Mutating a nanobody against a bacterial nucleotidyltransferase domain protein

The target was a bacterial polymerase beta nucleotidyltransferase domain-containing protein: MNKIIYLISTHINIFELFTEVYIFGSIVKNSEFPNDIDLLLVYEEYTKEIENEKNIIDEFLATLFKLEIDITLLSEKELMQTNFLEKISFNYQKLK

The starting nanobody, numbered sequentially along its chain, was: QVQLQESGGGLVQAGGSLRLSCAASGSSLSTAVAGWYRQAPGKQREFVAISAISQIKSAGSVKGRFTISRDNAKNTVYLQMNSLEPEDTAVYYCNVARNFRSYWGQGTQVTVSA

Folding the sequences together gives this model.
């Protein structure tokens, strides 16, 4: 298991307000030399709590890893409407 | 090497309070994420609270009752637990994470009696 994916999975419950979490980008395509960590966090309703949780997740990951952290937020509705997962050619790993 | 020493656990009646401490050595908490996790018998370890560099969060199950704090000068992280319930009975673990590493303490038992 990729060490970055392992460490995020060990702490996956920090993402409790998000219904789905995906990792994609270079870490999934080329785990040997990742340049950044790309995450998709899916929520049901956008709230101040979602915003706050995204910010602490961003700090947590930036502190845990010395890589650029790119977080994309989509509602469940937006995830379906944009076909985001198809647009990244299903090159992702679902973490929850 | 990073070493974590938890303290402050024990037996307490429902409605009571406890404060857990986790003293870190071998790494400065000012550059790390610190957290508390717990594991009840027969259950998986679960998130309780996290202190990032500038922000904190408690798990939904303990929100309003448990608060994490840190004292970077003492290199120590705390968990203030109020309004304790029997369901909070677990071994509580300190966690410190930075630079692709995550360190865990030995755990401290908290037992909440009805």
């Amino acid at each position: 298991m990729n060490k970055i994916i392992y460490l995020i999975s060990t702490h996956i419950n920090i993402f409790e307000l998000f219904t789905e979490v995906y990792i994609f980008g270079s870490i999934v395509k080329n785990s040997e030399f990742p340049n950044d960590i790309d995450l998709l966090l899916v929520y049901e309703e956008y709230t101040k709590e979602i915003e706050n949780e995204k910010n602490i997740i961003d700090e947590f990951l930036a502190t845990l890893f010395k890589l650029e952290i790119d977080i994309t937020l989509l509602s469940e509705k937006e995830l379906m409407q944009t076909n985001f997962l198809e647009k990244i050619s299903f090159n992702y790993q679902k973490l929850k | 090497q990073v070493q974590l020493q938890e303290s402050g656990g024990g037996l307490v009646q429902a409605g009571g309070s406890l404060r857990l401490s986790c003293a870190a050595s071998g790494s400065s908490l000012s550059t790390a994420v610190a957290g508390w996790y717990r594991q009840a018998p027969g259950k998986q370890r679960e998130f309780v609270a996290i202190s990032a560099i500038s922000q904190i969060k408690s798990a939904g199950s303990v929100k309003g009752r448990f608060t994490i704090s840190r004292d970077n000068a003492k290199n120590t992280v705390y968990l203030q637990m109020n309004s304790l319930e029997p369901e909070d009975t677990a071994v509580y673990y300190c966690n410190v994470a930075r630079n692709f590493r995550s360190y865990w303490g030995q755990g401290t038992q908290v037992t909440v009696s009805a």

All structures and mutation effects described here were computed, not measured.

1. The first round tested S58T/N99R. Binder S58 in CDR2 grazed target E16, while N99 in CDR3 made backbone hydrogen bonds with target T63 and L64. Under these mutations, predicted affinity went down, and the starting design remained the current lead. T58 was still marginal, and R99 kept only the bond to L64. Losing the T63 bond may have contributed.

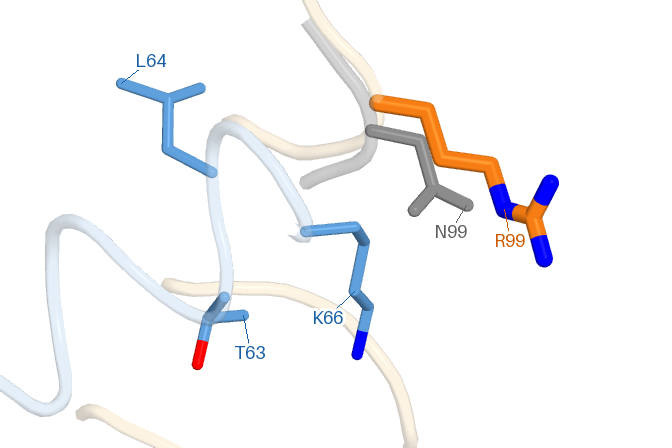
N99R beside target T63, L64 and K66, with the old side chain gray, the new one orange and target residues blue. Only one of the repeated predictions is pictured each time, with dashes for its possible hydrogen bonds; the text counts only contacts that most of the models share.

2. S58K/A59R changed two CDR2 residues that only brushed target E16. The pair was expected to weaken the complex and was dropped. R59 formed a salt bridge with E16, but K58 found no steady partner and binder I50 lost its packing against target F60. The added charge pair apparently did not repay that hydrophobic contact.

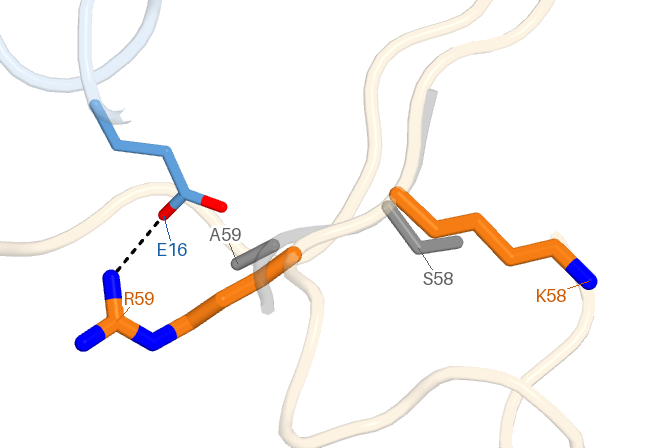
S58K/A59R near target E16.

3. N99D/S102D altered CDR3, where N99 bonded to the target backbone and S102 hydrogen-bonded to target H11. The binder's modelled hold tightened, and this became the current lead. Both aspartates preserved the existing bonds, while D99 added packing against target K66 and D102 against L7 and H11. Acidic groups plausibly suited the nearby lysine and histidine, although neither mutation was tested alone.

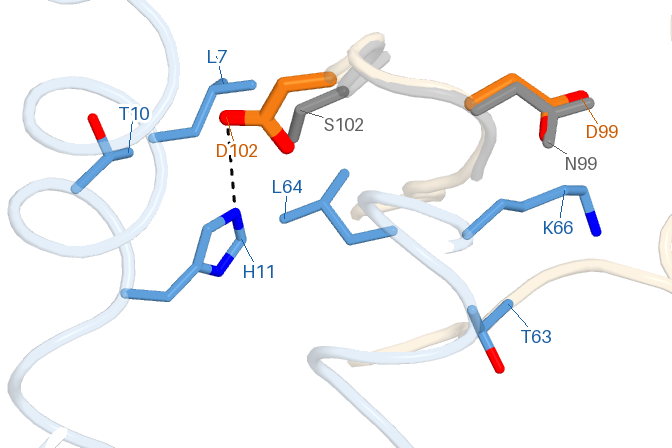
N99D/S102D with target L7, T10, H11, T63, L64 and K66.

4. In A52V/S58N, both sites lay in CDR2: A52 rested against target I56 and E59, and S58 skimmed E16. Predicted affinity held steady, so the current lead stayed. V52 reached target F60 but left I56, and N58 remained peripheral. Binder Q55 also lost contacts with target N55 and E59, so gains and losses may have cancelled.

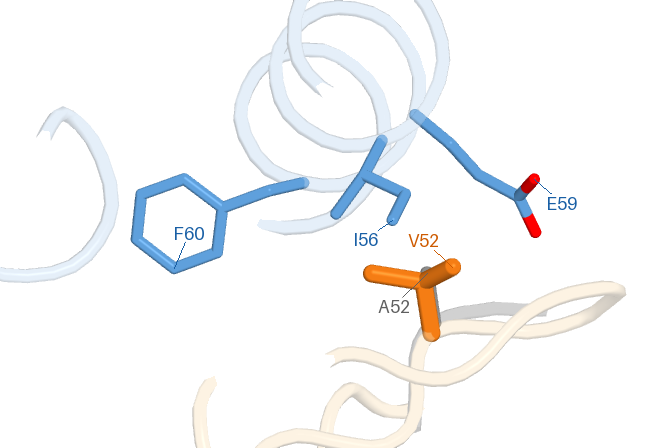
A52V with target I56, E59 and F60.

5. A52Y/F100L paired the alanine beside target I56 and E59 with a CDR3 phenylalanine, which packed against target I4 and F65 and hydrogen-bonded through its backbone to K3 and L64. The mutations were expected to weaken the complex greatly and were discarded. L100 touched K3, L7 and F65 but made neither bond. Y52 met E59 and F60, while neighboring I53 lost its contacts with E59. Crowding at 52, removal of the ring at 100, or both could have been responsible.

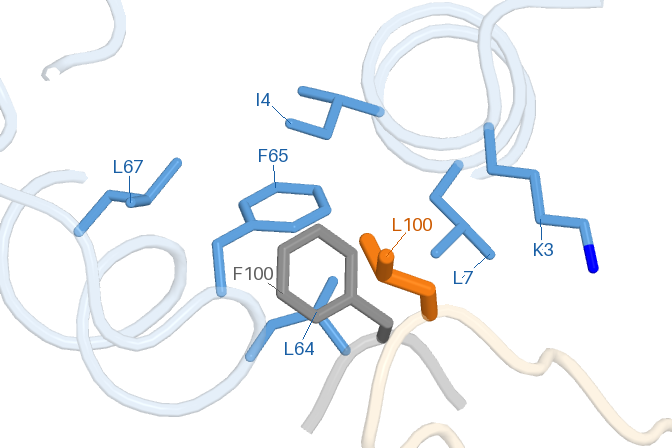
F100L among target K3, I4, L7, L64, F65 and L67.

6. D102Y replaced the CDR3 aspartate that lay against target L7 and hydrogen-bonded to H11. The computed hold loosened sharply, and D102 was retained. Tyrosine still bonded to H11 and reached target F60 and L64, but it left L7, and binder W104 lost its packing on H11. The ring was probably too bulky for this site, and it also removed a possibly useful charge.

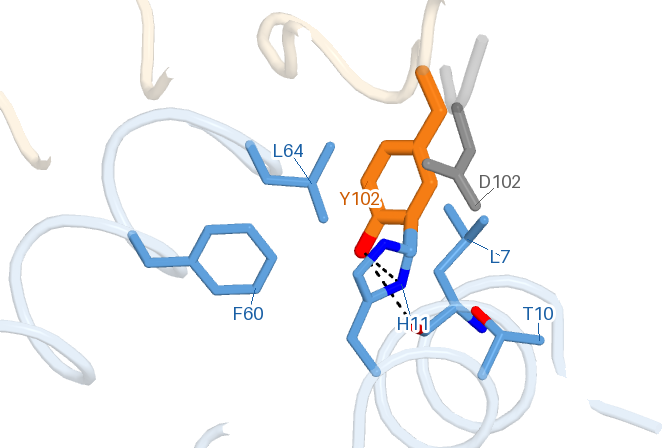
D102Y with target L7, T10, H11, F60 and L64.

7. V33A/I53L involved V33 in CDR1, which touched target F60 and T63, and I53 in CDR2, which packed against target E59 and bonded to it through the backbone. Predicted affinity rose, giving a new current lead. A33 kept only F60, L53 added T63 to the E59 contacts, and binder A97 now met F60. Trimming residue 33 may have let the surfaces settle closer, though the two effects were not separated.

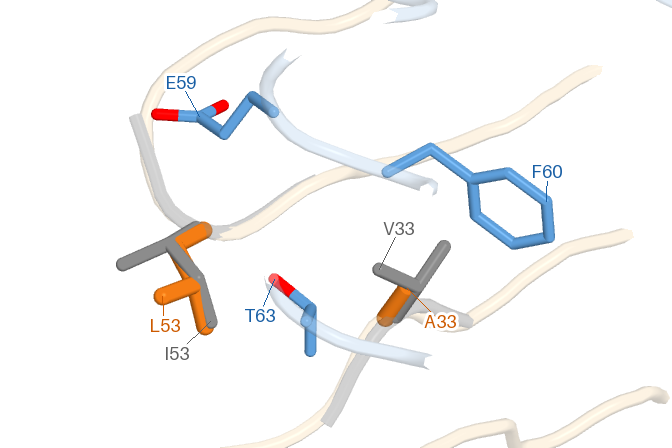
V33A/I53L with target E59, F60 and T63.

8. A33S added a hydroxyl to the CDR1 residue lying against target F60. It was expected to leave the complex about as stable and was not kept. Serine retained F60 and hydrogen-bonded to target T63, while binder R101 came near the like-charged target K3. That repulsion, or the cost of taking the hydroxyl out of water, may have offset the bond.

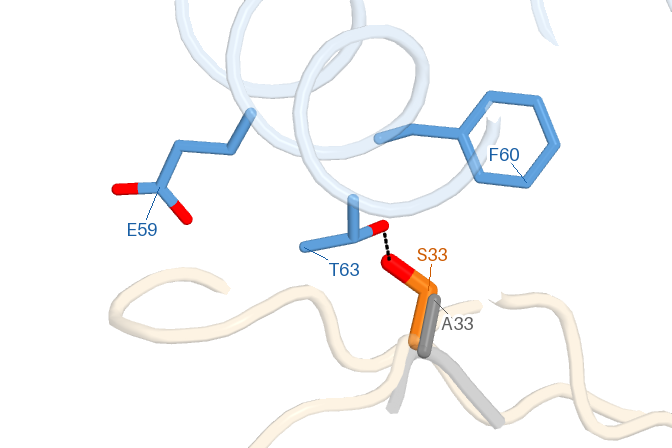
A33S with target E59, F60 and T63.

9. A52L enlarged a CDR2 residue that by then packed only against target E59. The modelled hold tightened, and the variant became the current lead. Leucine spanned target I56, E59 and F60, and binder Q55 gained a hydrogen bond to E59, although a few packing contacts elsewhere lapsed. Leucine seemed to fit this largely nonpolar patch, reaching both I56 and F60 where valine and tyrosine had not.

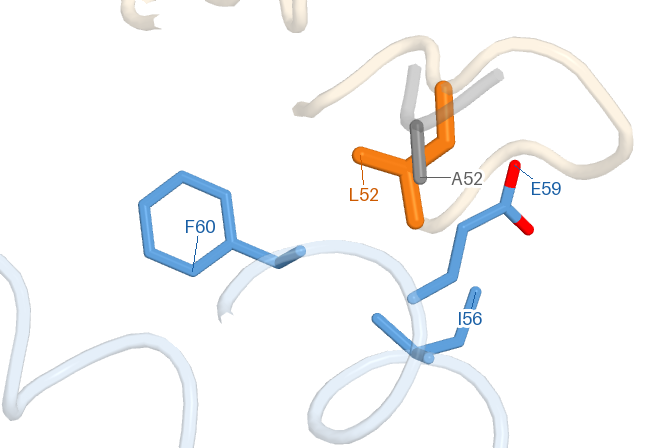
A52L with target I56, E59 and F60.

10. S54T modified a CDR2 serine whose backbone and side chain both hydrogen-bonded to target E59. Predicted affinity was essentially unchanged, and serine stayed. Threonine preserved both bonds and added packing on E59. The shared hydroxyl probably mattered more than the extra methyl group.

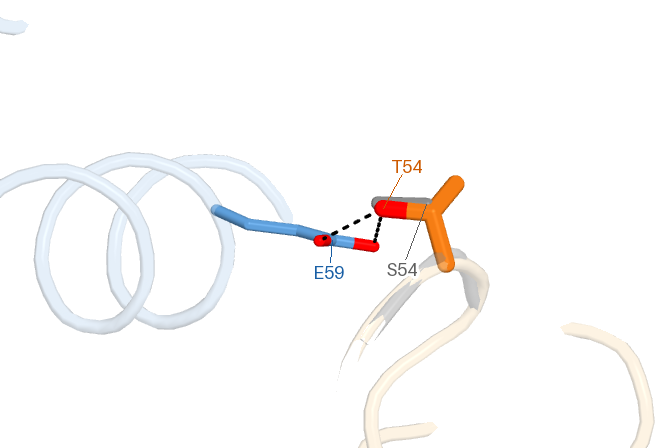
S54T beside target E59.

11. L52N exchanged the leucine covering target I56, E59 and F60 for a polar residue of similar size. The complex was expected to be much weaker, and leucine was kept. The variant could not be placed on the target with confidence, so its contacts were unknown. An amide was presumably a poor match for the hydrophobic side chains of I56 and F60.

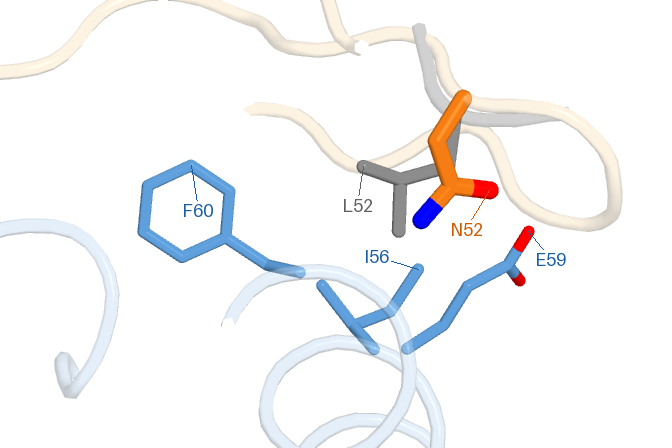
L52N laid onto the earlier design's pose, with target I56, E59 and F60.

12. I50L/A59S changed two CDR2 residues, I50 against target F60 and A59 at the fringe of target E16. The computed hold stayed about the same, as did the current lead. L50 kept F60 and added target I14, while S59 hardly engaged E16. Either hydrophobic isomer appeared adequate at 50.

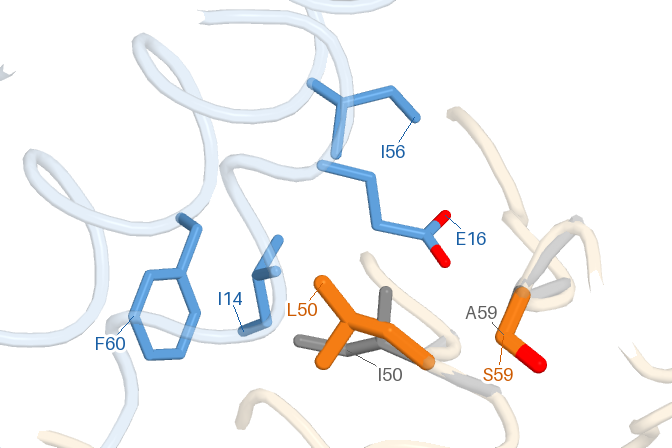
I50L/A59S with target I14, E16, I56 and F60.

13. A59P revisited the CDR2 alanine that grazed target E16. Under this mutation, predicted affinity fell, and it was set aside. Proline touched E16 just as lightly, and binder Q55 regained packing against target N55. The contacts did not explain the decline, though proline may have strained the backbone.

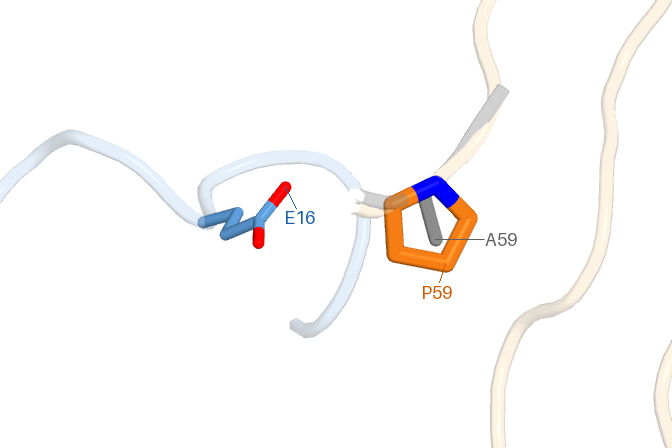
A59P near target E16.

14. K57H/F100Y altered two well-connected residues. K57 in CDR2 formed salt bridges with target E16 and E53 and packed against I14 and I56, while F100 lay against target I4, F65 and L67. The pair was expected to leave the complex about as strong and was not adopted. H57 retained only I56. Y100 kept its backbone bonds, traded L67 for K66 and added a hydrogen bond to the K66 backbone. Either the salt bridges were worth little or tyrosine compensated for them.

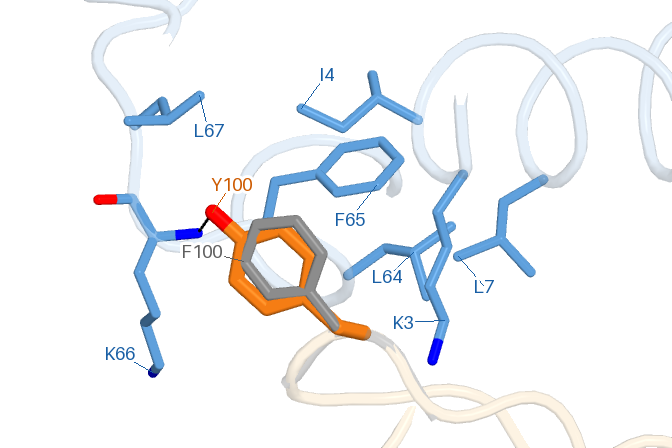
F100Y among target K3, I4, L7, L64, F65, K66 and L67.

15. S54N/Q55R replaced two CDR2 residues that hydrogen-bonded to target E59, with Q55 also touching target I56 and bonding to the N55 backbone. The modelled hold barely moved, and the current lead stood. N54 maintained the E59 bonds, while R55 formed a salt bridge with E59 and packed against N55 and I56. The glutamate seemed to accept several kinds of donor.

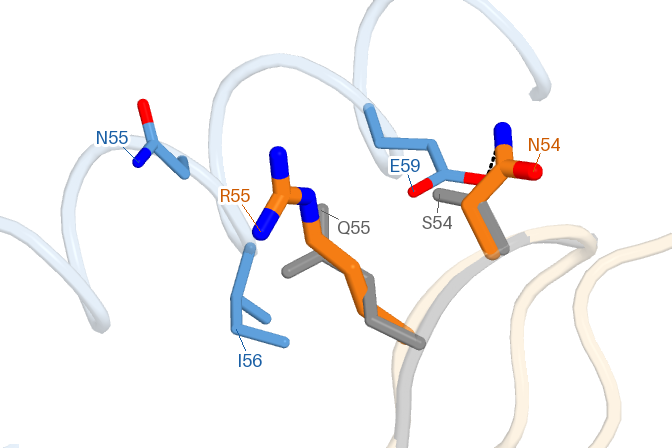
S54N/Q55R with target N55, I56 and E59.

16. T31Q/R98L changed T31 in CDR1, which skimmed target T63, and R98 in CDR3, which skimmed T63 and L64. Predicted affinity held steady, and neither mutation was carried forward. Both replacements remained at the margin, probably too weakly engaged for their chemistry to matter.

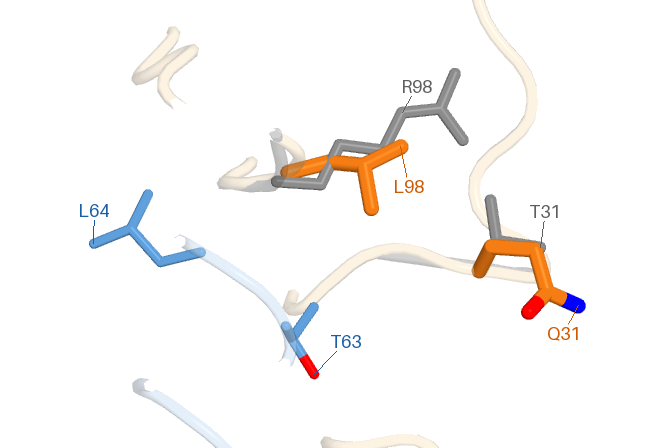
T31Q/R98L near target T63 and L64.

The best design came from round 9 and carried V33A/A52L/I53L/N99D/S102D. It had a confidently modelled interface and was predicted to bind far better than the starting nanobody. Its sequence was: QVQLQESGGGLVQAGGSLRLSCAASGSSLSTAAAGWYRQAPGKQREFVAISLLSQIKSAGSVKGRFTISRDNAKNTVYLQMNSLEPEDTAVYYCNVARDFRDYWGQGTQVTVSA

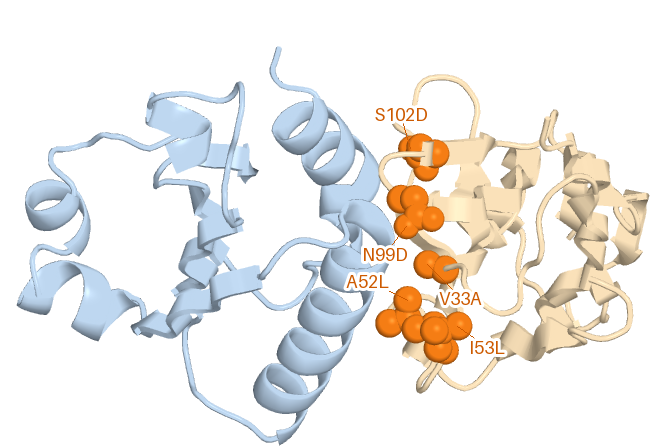
The final complex, with the target pale blue, the binder pale orange and side chains that differ from the start as orange spheres.

The predictions favored hydrophobic cover for target I56 and F60: leucine at binder 52, supported by isoleucine or leucine at 50 and a small residue at 33, the last introduced together with L53. Target E59 was served by the backbone at 53 and hydrogen-bond donors at 54 and 55. In CDR3, the favored arrangement was an aromatic ring at 100 against target I4 and F65, flanked by aspartates at 99 and 102 that met K66 and H11, with backbone bonds to T63 and L64 intact. Framework Y37 and W104 also engaged H11, and F47 covered N13 and I14, although these were never varied.

The predictions argued against asparagine at 52, tyrosine at 102 and proline at 59. The combinations S58T/N99R, S58K/A59R and especially A52Y/F100L were also disfavored. No variant that added a salt bridge improved predicted binding, whereas the clearest single gain came from fitting a nonpolar side chain to the patch around target I56 and F60.